# Reading a minibinder's interface with terminase

The target is terminase, possibly a single domain of it: MAVPSAKVLREYLGEDYEESDEELIKLYVETHQFYRRLQKEVKSSKLMYEYTNKAGATNMVKNPLSIELTKTVQTLNNLLKSLGLTPSQRKKLNQGNGSGEDDDDFDDF

The starting design is a 73-residue minibinder: SKMEIARRMKRRIVNAAFLAKRDPREARRIVDELGRELEALRRNGLVEEEDYQLLSQMLYLATRMVSFEEAAQ

The site on the target is helical. Binder helix 1 lies against a polar stretch that includes the target's E23, K26 and E30. Binder helix 3 covers the target's hydrophobic L24, L27, F34 and L38, along with nearby threonines and charged residues. Every structure and binding outcome here is computed by a predictive model, not measured.

## 1. F18I and S67E

This design changes F to I at position 18 in helix 1 and S to E at position 67 in helix 3. F18 rests against the target's K26 and E30, while S67 has no lasting contact. The pair is predicted to bind far more tightly and becomes the running best.

I18 touches only E30, and E67 makes no steady contact. Elsewhere, binder R7 gains packing and a salt bridge with the target's E23, plus a hydrogen bond to the backbone of its E19. A smaller residue at 18 may let helix 1 settle better, but neither mutation can be credited alone.

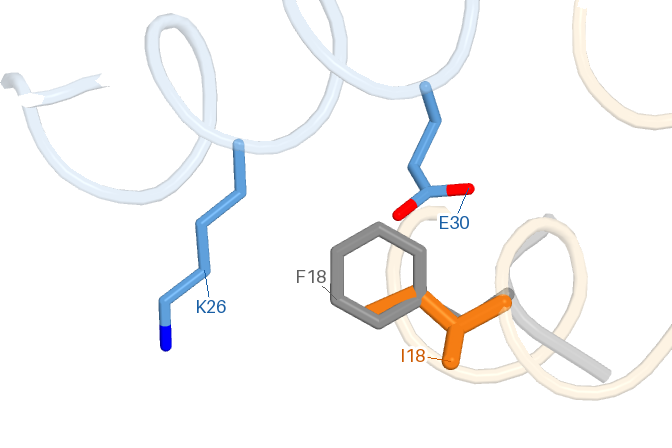
F18I beside target K26 and E30, with the old side chain gray, the new one orange and target residues blue. Dashes in these pictures mark polar contacts in a single prediction; the discussion ignores those that don't recur across predictions.

## 2. F68Y

The mutation is F to Y at position 68 in helix 3, where the ring meets the target's F34, R37, L38 and E41. The design is predicted to bind worse and is set aside.

Y68 keeps those neighbors and adds a hydrogen bond to E41, so the contacts do not explain the loss. The new bond may not repay the cost of stripping water from the hydroxyl.

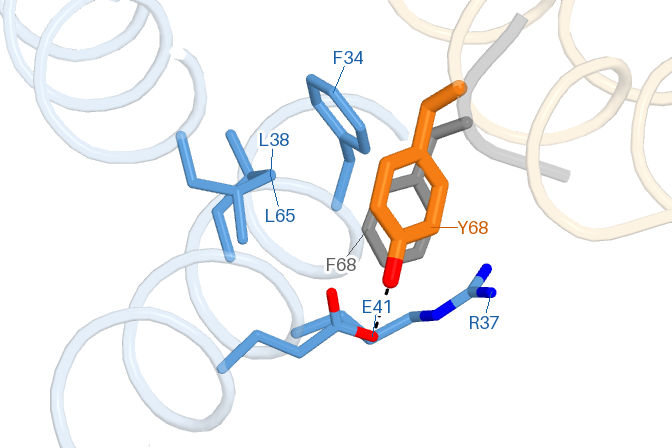
F68Y among target F34, R37, L38, E41 and L65.

## 3. E26R

Changing E to R at position 26 reverses a charge in helix 2 that has no steady target contact. Predicted binding is about the same, so E26 stays. The arginine finds no partner either, which probably explains the indifference.

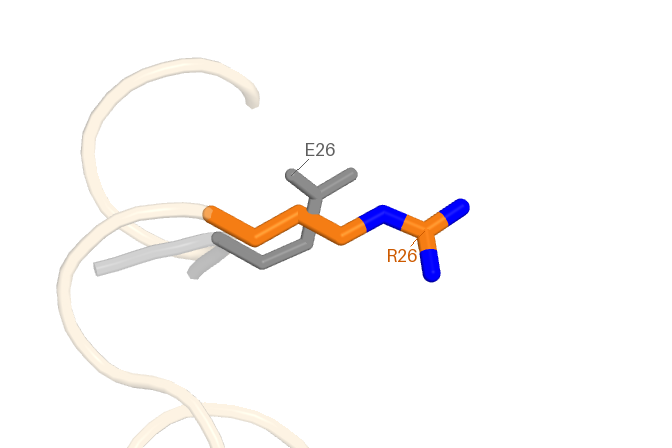
E26R, with no target residue near enough to draw.

## 4. L54R

In helix 3, L to R at position 54 replaces a side chain lying against the target's L24. The design is predicted to bind about as well and is not kept.

R54 has no stable contact, and binder R7 loses its hydrogen bond to target E19 and its hold on E23. Gains elsewhere may compensate: binder V14 meets target L27, and binder Y60 and R64 hydrogen-bond to target K71 and T72, respectively.

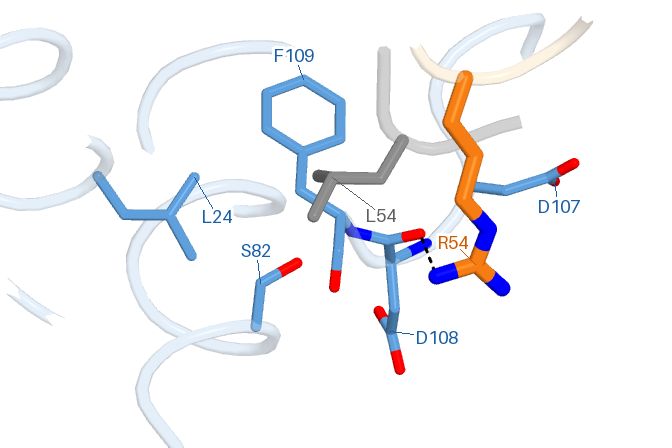
L54R with target L24, S82, D107, D108 and F109.

## 5. A17S

Next comes A to S at position 17 in helix 1, where alanine just grazes the target's L27. This design is predicted to bind more weakly, so A17 remains.

Serine brushes the target's L27 and E30 without forming a hydrogen bond. An unsatisfied hydroxyl beside a leucine is a plausible cost.

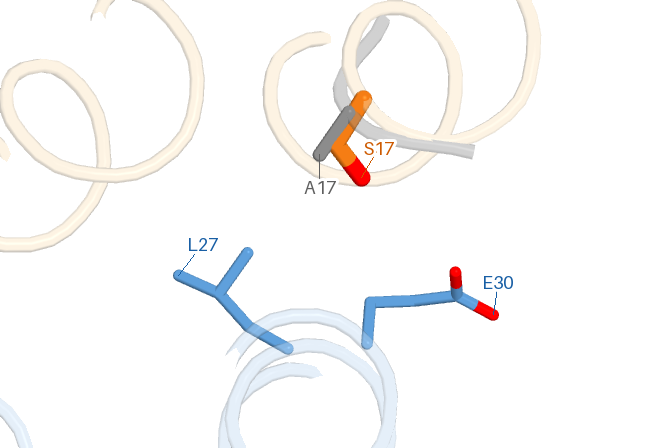
A17S near target L27 and E30.

## 6. M58L

The mutation M to L at position 58 alters a helix 3 residue nestled against the target's L24 and L27. It is predicted to bind far worse, and the running best stands.

The model cannot place this binder reliably, so there are no new contacts to read. Branched leucine may be unable to fit where the longer, flexible methionine does.

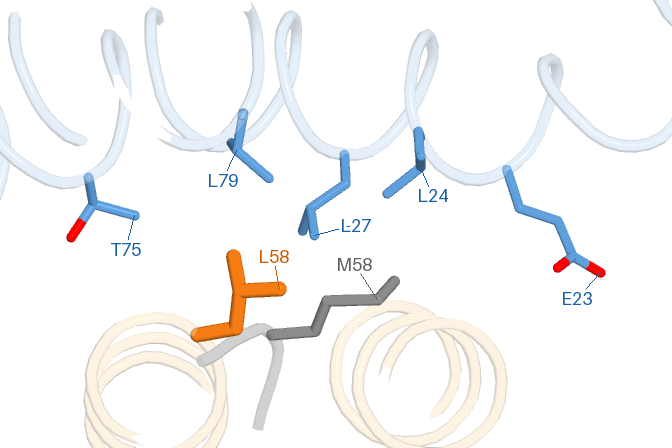
M58L with target E23, L24, L27, T75 and L79.

## 7. L61F

Here the change is L to F at position 61 in helix 3, which contacts the target's L27, T31, T75 and L79. The design is predicted to bind more weakly and is dropped.

F61 retains only T75 and L79. Binder R64 gains contacts with target K71 and T75, while binder R7 loses its E19 hydrogen bond and E23 contacts on the target. The ring may be too bulky, shifting the binder.

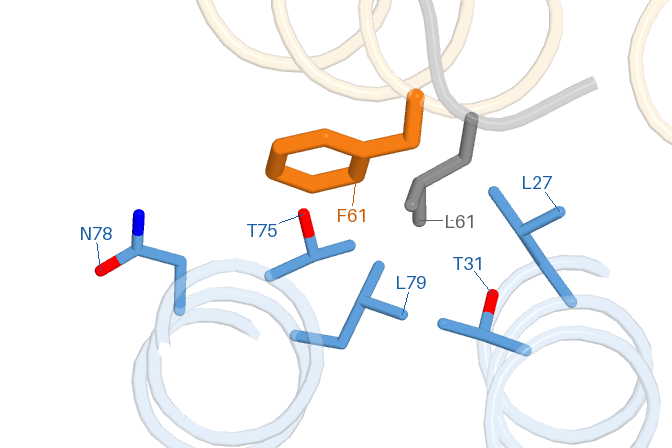
L61F with target L27, T31, T75, N78 and L79.

## 8. K10L

In helix 1, K to L at position 10 replaces a lysine lying along the target's E23. The result is predicted to bind far more weakly, so K10 stays.

No trustworthy bound arrangement emerges. Although K10 shows no salt bridge, its positive charge probably suits this acidic stretch better than leucine does.

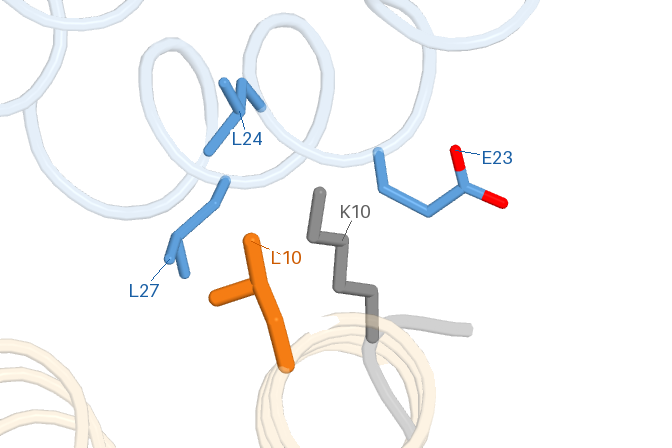
K10L near target E23, L24 and L27.

## 9. E33Q

Changing E to Q at position 33 removes a helix 2 charge with no lasting target contact. This design is predicted to bind better and becomes the running best.

Binder Q33 has no steady contact either. Binder R64 gains hydrogen bonds to target T72 and T75, and binder F68 reaches target L65. Meanwhile, binder Q57, L61 and R64 lose contacts with target N78, L79 and F34, respectively. The effect appears indirect, and these shifts do not establish its cause.

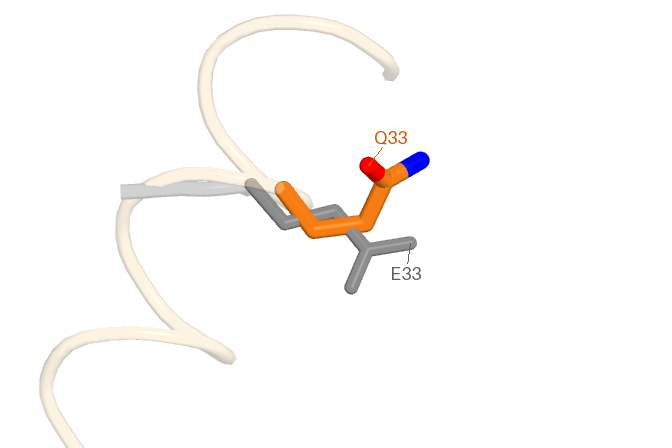
E33Q, with no target residue within drawing distance.

## 10. L61Q

The mutation is L to Q at position 61, where leucine now touches the target's L27, T31 and T75. Predicted to bind more tightly, this design takes over as the running best.

Q61 stays against T31 and T75 and hydrogen-bonds to T75. Binder R64 trades its own T75 bond for one to the backbone of target E68, and binder M65 leaves target T31. Glutamine probably suits the threonines by offering a polar partner, which leucine and phenylalanine cannot, without a bulky ring.

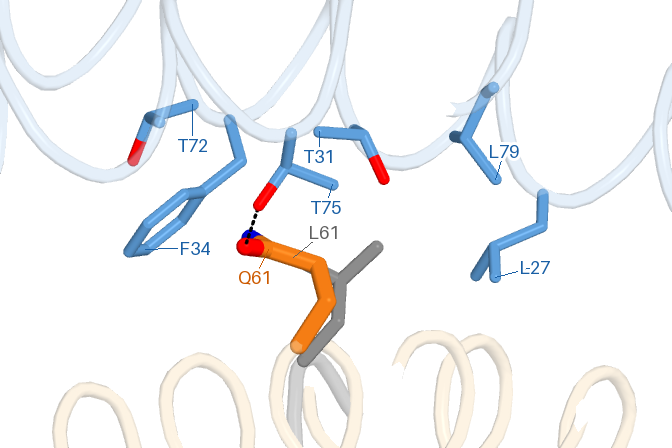
L61Q among target L27, T31, F34, T72, T75 and L79.

## 11. F68Y

F to Y at position 68 returns, with phenylalanine now contacting the target's F34, R37, L38 and L65. Predicted binding hardly changes, and F68 is retained.

Y68 again hydrogen-bonds to target E41 but loses L65, and binder R11 leaves target E23. These changes may cancel. Comparison with design 2 suggests that a mutation's cost depends on the surrounding sequence.

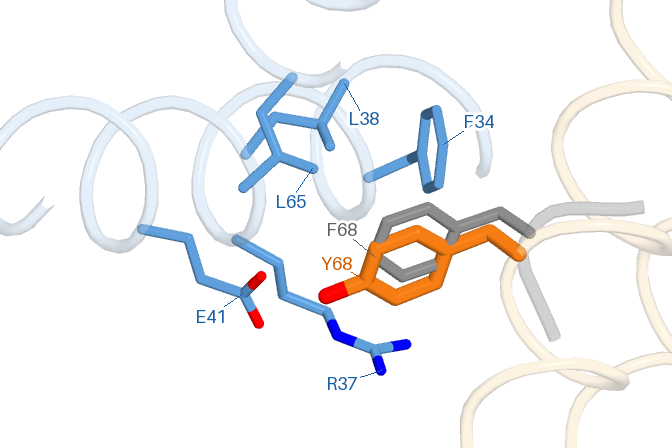
F68Y with target F34, R37, L38, E41 and L65.

## 12. M65R

This design changes M to R at position 65 in helix 3, where methionine leans on the target's F34. It is predicted to bind far worse and is discarded.

The modelled complex is too uncertain to inspect. A charge pressed into hydrophobic packing, near the target's positive R37, is a likely problem.

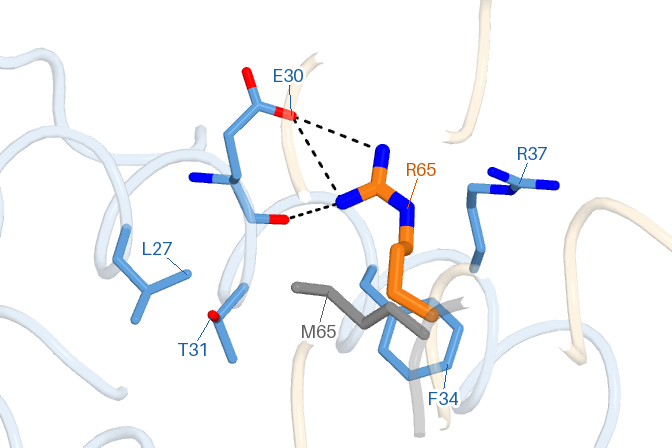
M65R with target L27, E30, T31, F34 and R37.

## 13. L46E

L to E at position 46 affects a loop residue with no persistent target contact. The design is predicted to bind similarly, so L46 stays. Glutamate also remains off the interface, presumably why it matters little.

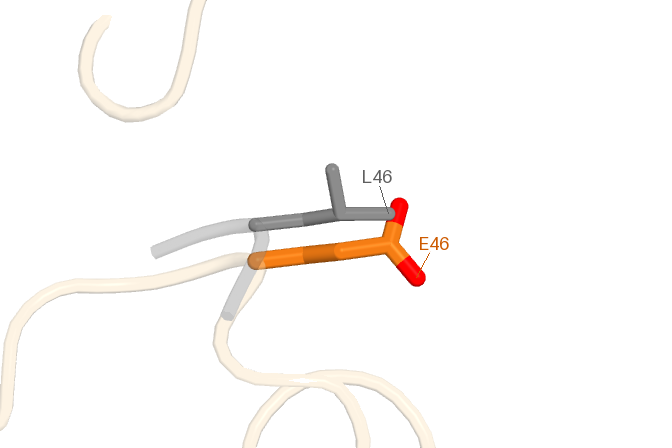
L46E, with no target residue close enough to show.

## 14. E69D

In helix 3, E to D at position 69 shortens a side chain that forms a salt bridge with the target's R37. Predicted binding holds level, and E69 is kept. Aspartate preserves the bridge, suggesting that either length serves.

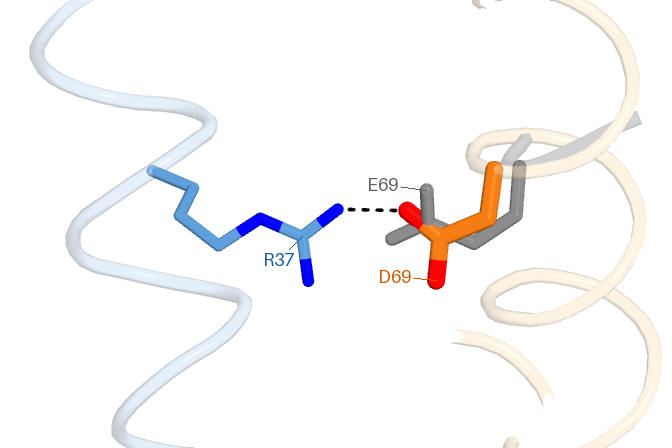
E69D beside target R37.

## 15. R7Q

The mutation is R to Q at position 7 in helix 1. Arginine touches the target's E19, S20 and E23, with a hydrogen bond to the E19 backbone and a salt bridge to E23. The design is predicted to bind about equally well and is not adopted.

Q7 keeps only S20, while binder Q57 regains a hydrogen bond to target N78. That may compensate, or the arginine's bonds may be worth little in competition with water.

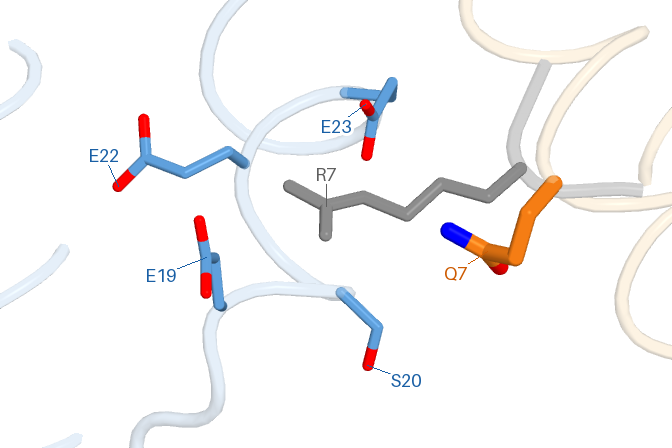
R7Q with target E19, S20, E22 and E23.

## 16. R64F and F68Y

Two helix 3 mutations come together: R to F at position 64 and F to Y at position 68. R64 forms a salt bridge and backbone hydrogen bond with the target's E68, touches its K71 and hydrogen-bonds to its T72. Binder F68 contacts target F34, R37, L38 and L65. Predicted binding is essentially unchanged, and neither mutation is kept.

F64 lies against target F34 and E68, while Y68 touches target F34 and hydrogen-bonds to E41. Binder R11 leaves target E23. Aromatic packing may offset the lost polar bonds, though R64F is never tested alone.

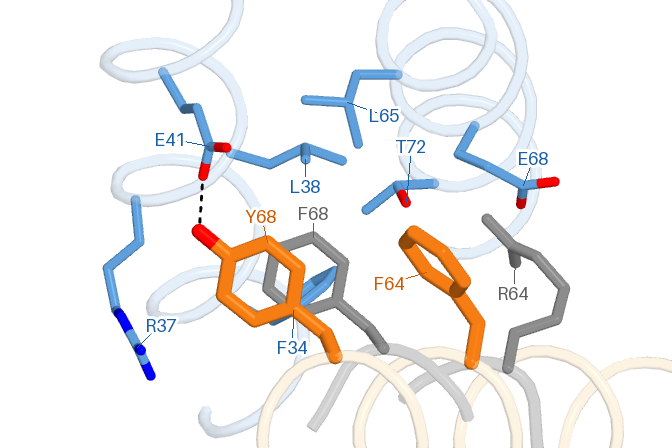
R64F and F68Y with target F34, R37, L38, E41, L65, E68 and T72.

## What this target wants from a binder

The overall best is design 10: SKMEIARRMKRRIVNAAILAKRDPREARRIVDQLGRELEALRRNGLVEEEDYQLLSQMLYQATRMVEFEEAAQ

It carries F18I, E33Q, L61Q and S67E, has a confidently modelled interface, and is predicted to bind far better than the start.

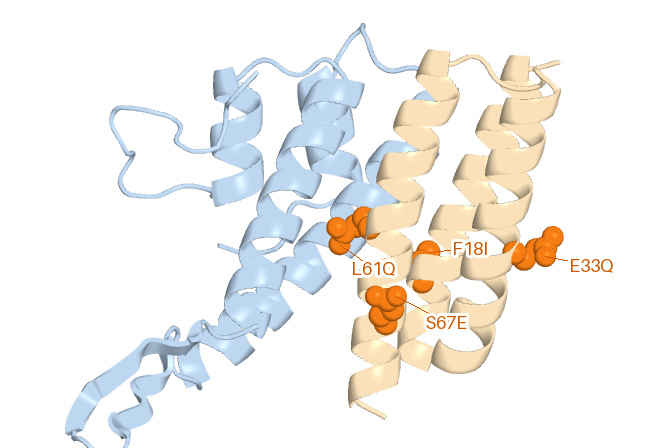
The final complex, with the target pale blue, the binder pale orange and the mutated side chains as orange spheres.

On binder helix 3, the predictions favor methionine at 58 against target L24 and L27, methionine at 65 and phenylalanine at 68 around target F34, and glutamine at 61 to pair with target T75. On helix 1, they favor lysine at 10 beside target E23 and alanine at 17. They also favor binder I18 and E67 as a pair, and neutral Q33 away from the interface.

Binder positions 7, 26, 46, 54 and 69 tolerate the substitutions tried, as does 64 alongside Y68. The predictions argue against leucine at 10 or 58 and arginine at 65 most strongly, and also against serine at 17 and phenylalanine at 61. Tyrosine at 68 adds a hydrogen bond each time, yet never improves predicted binding.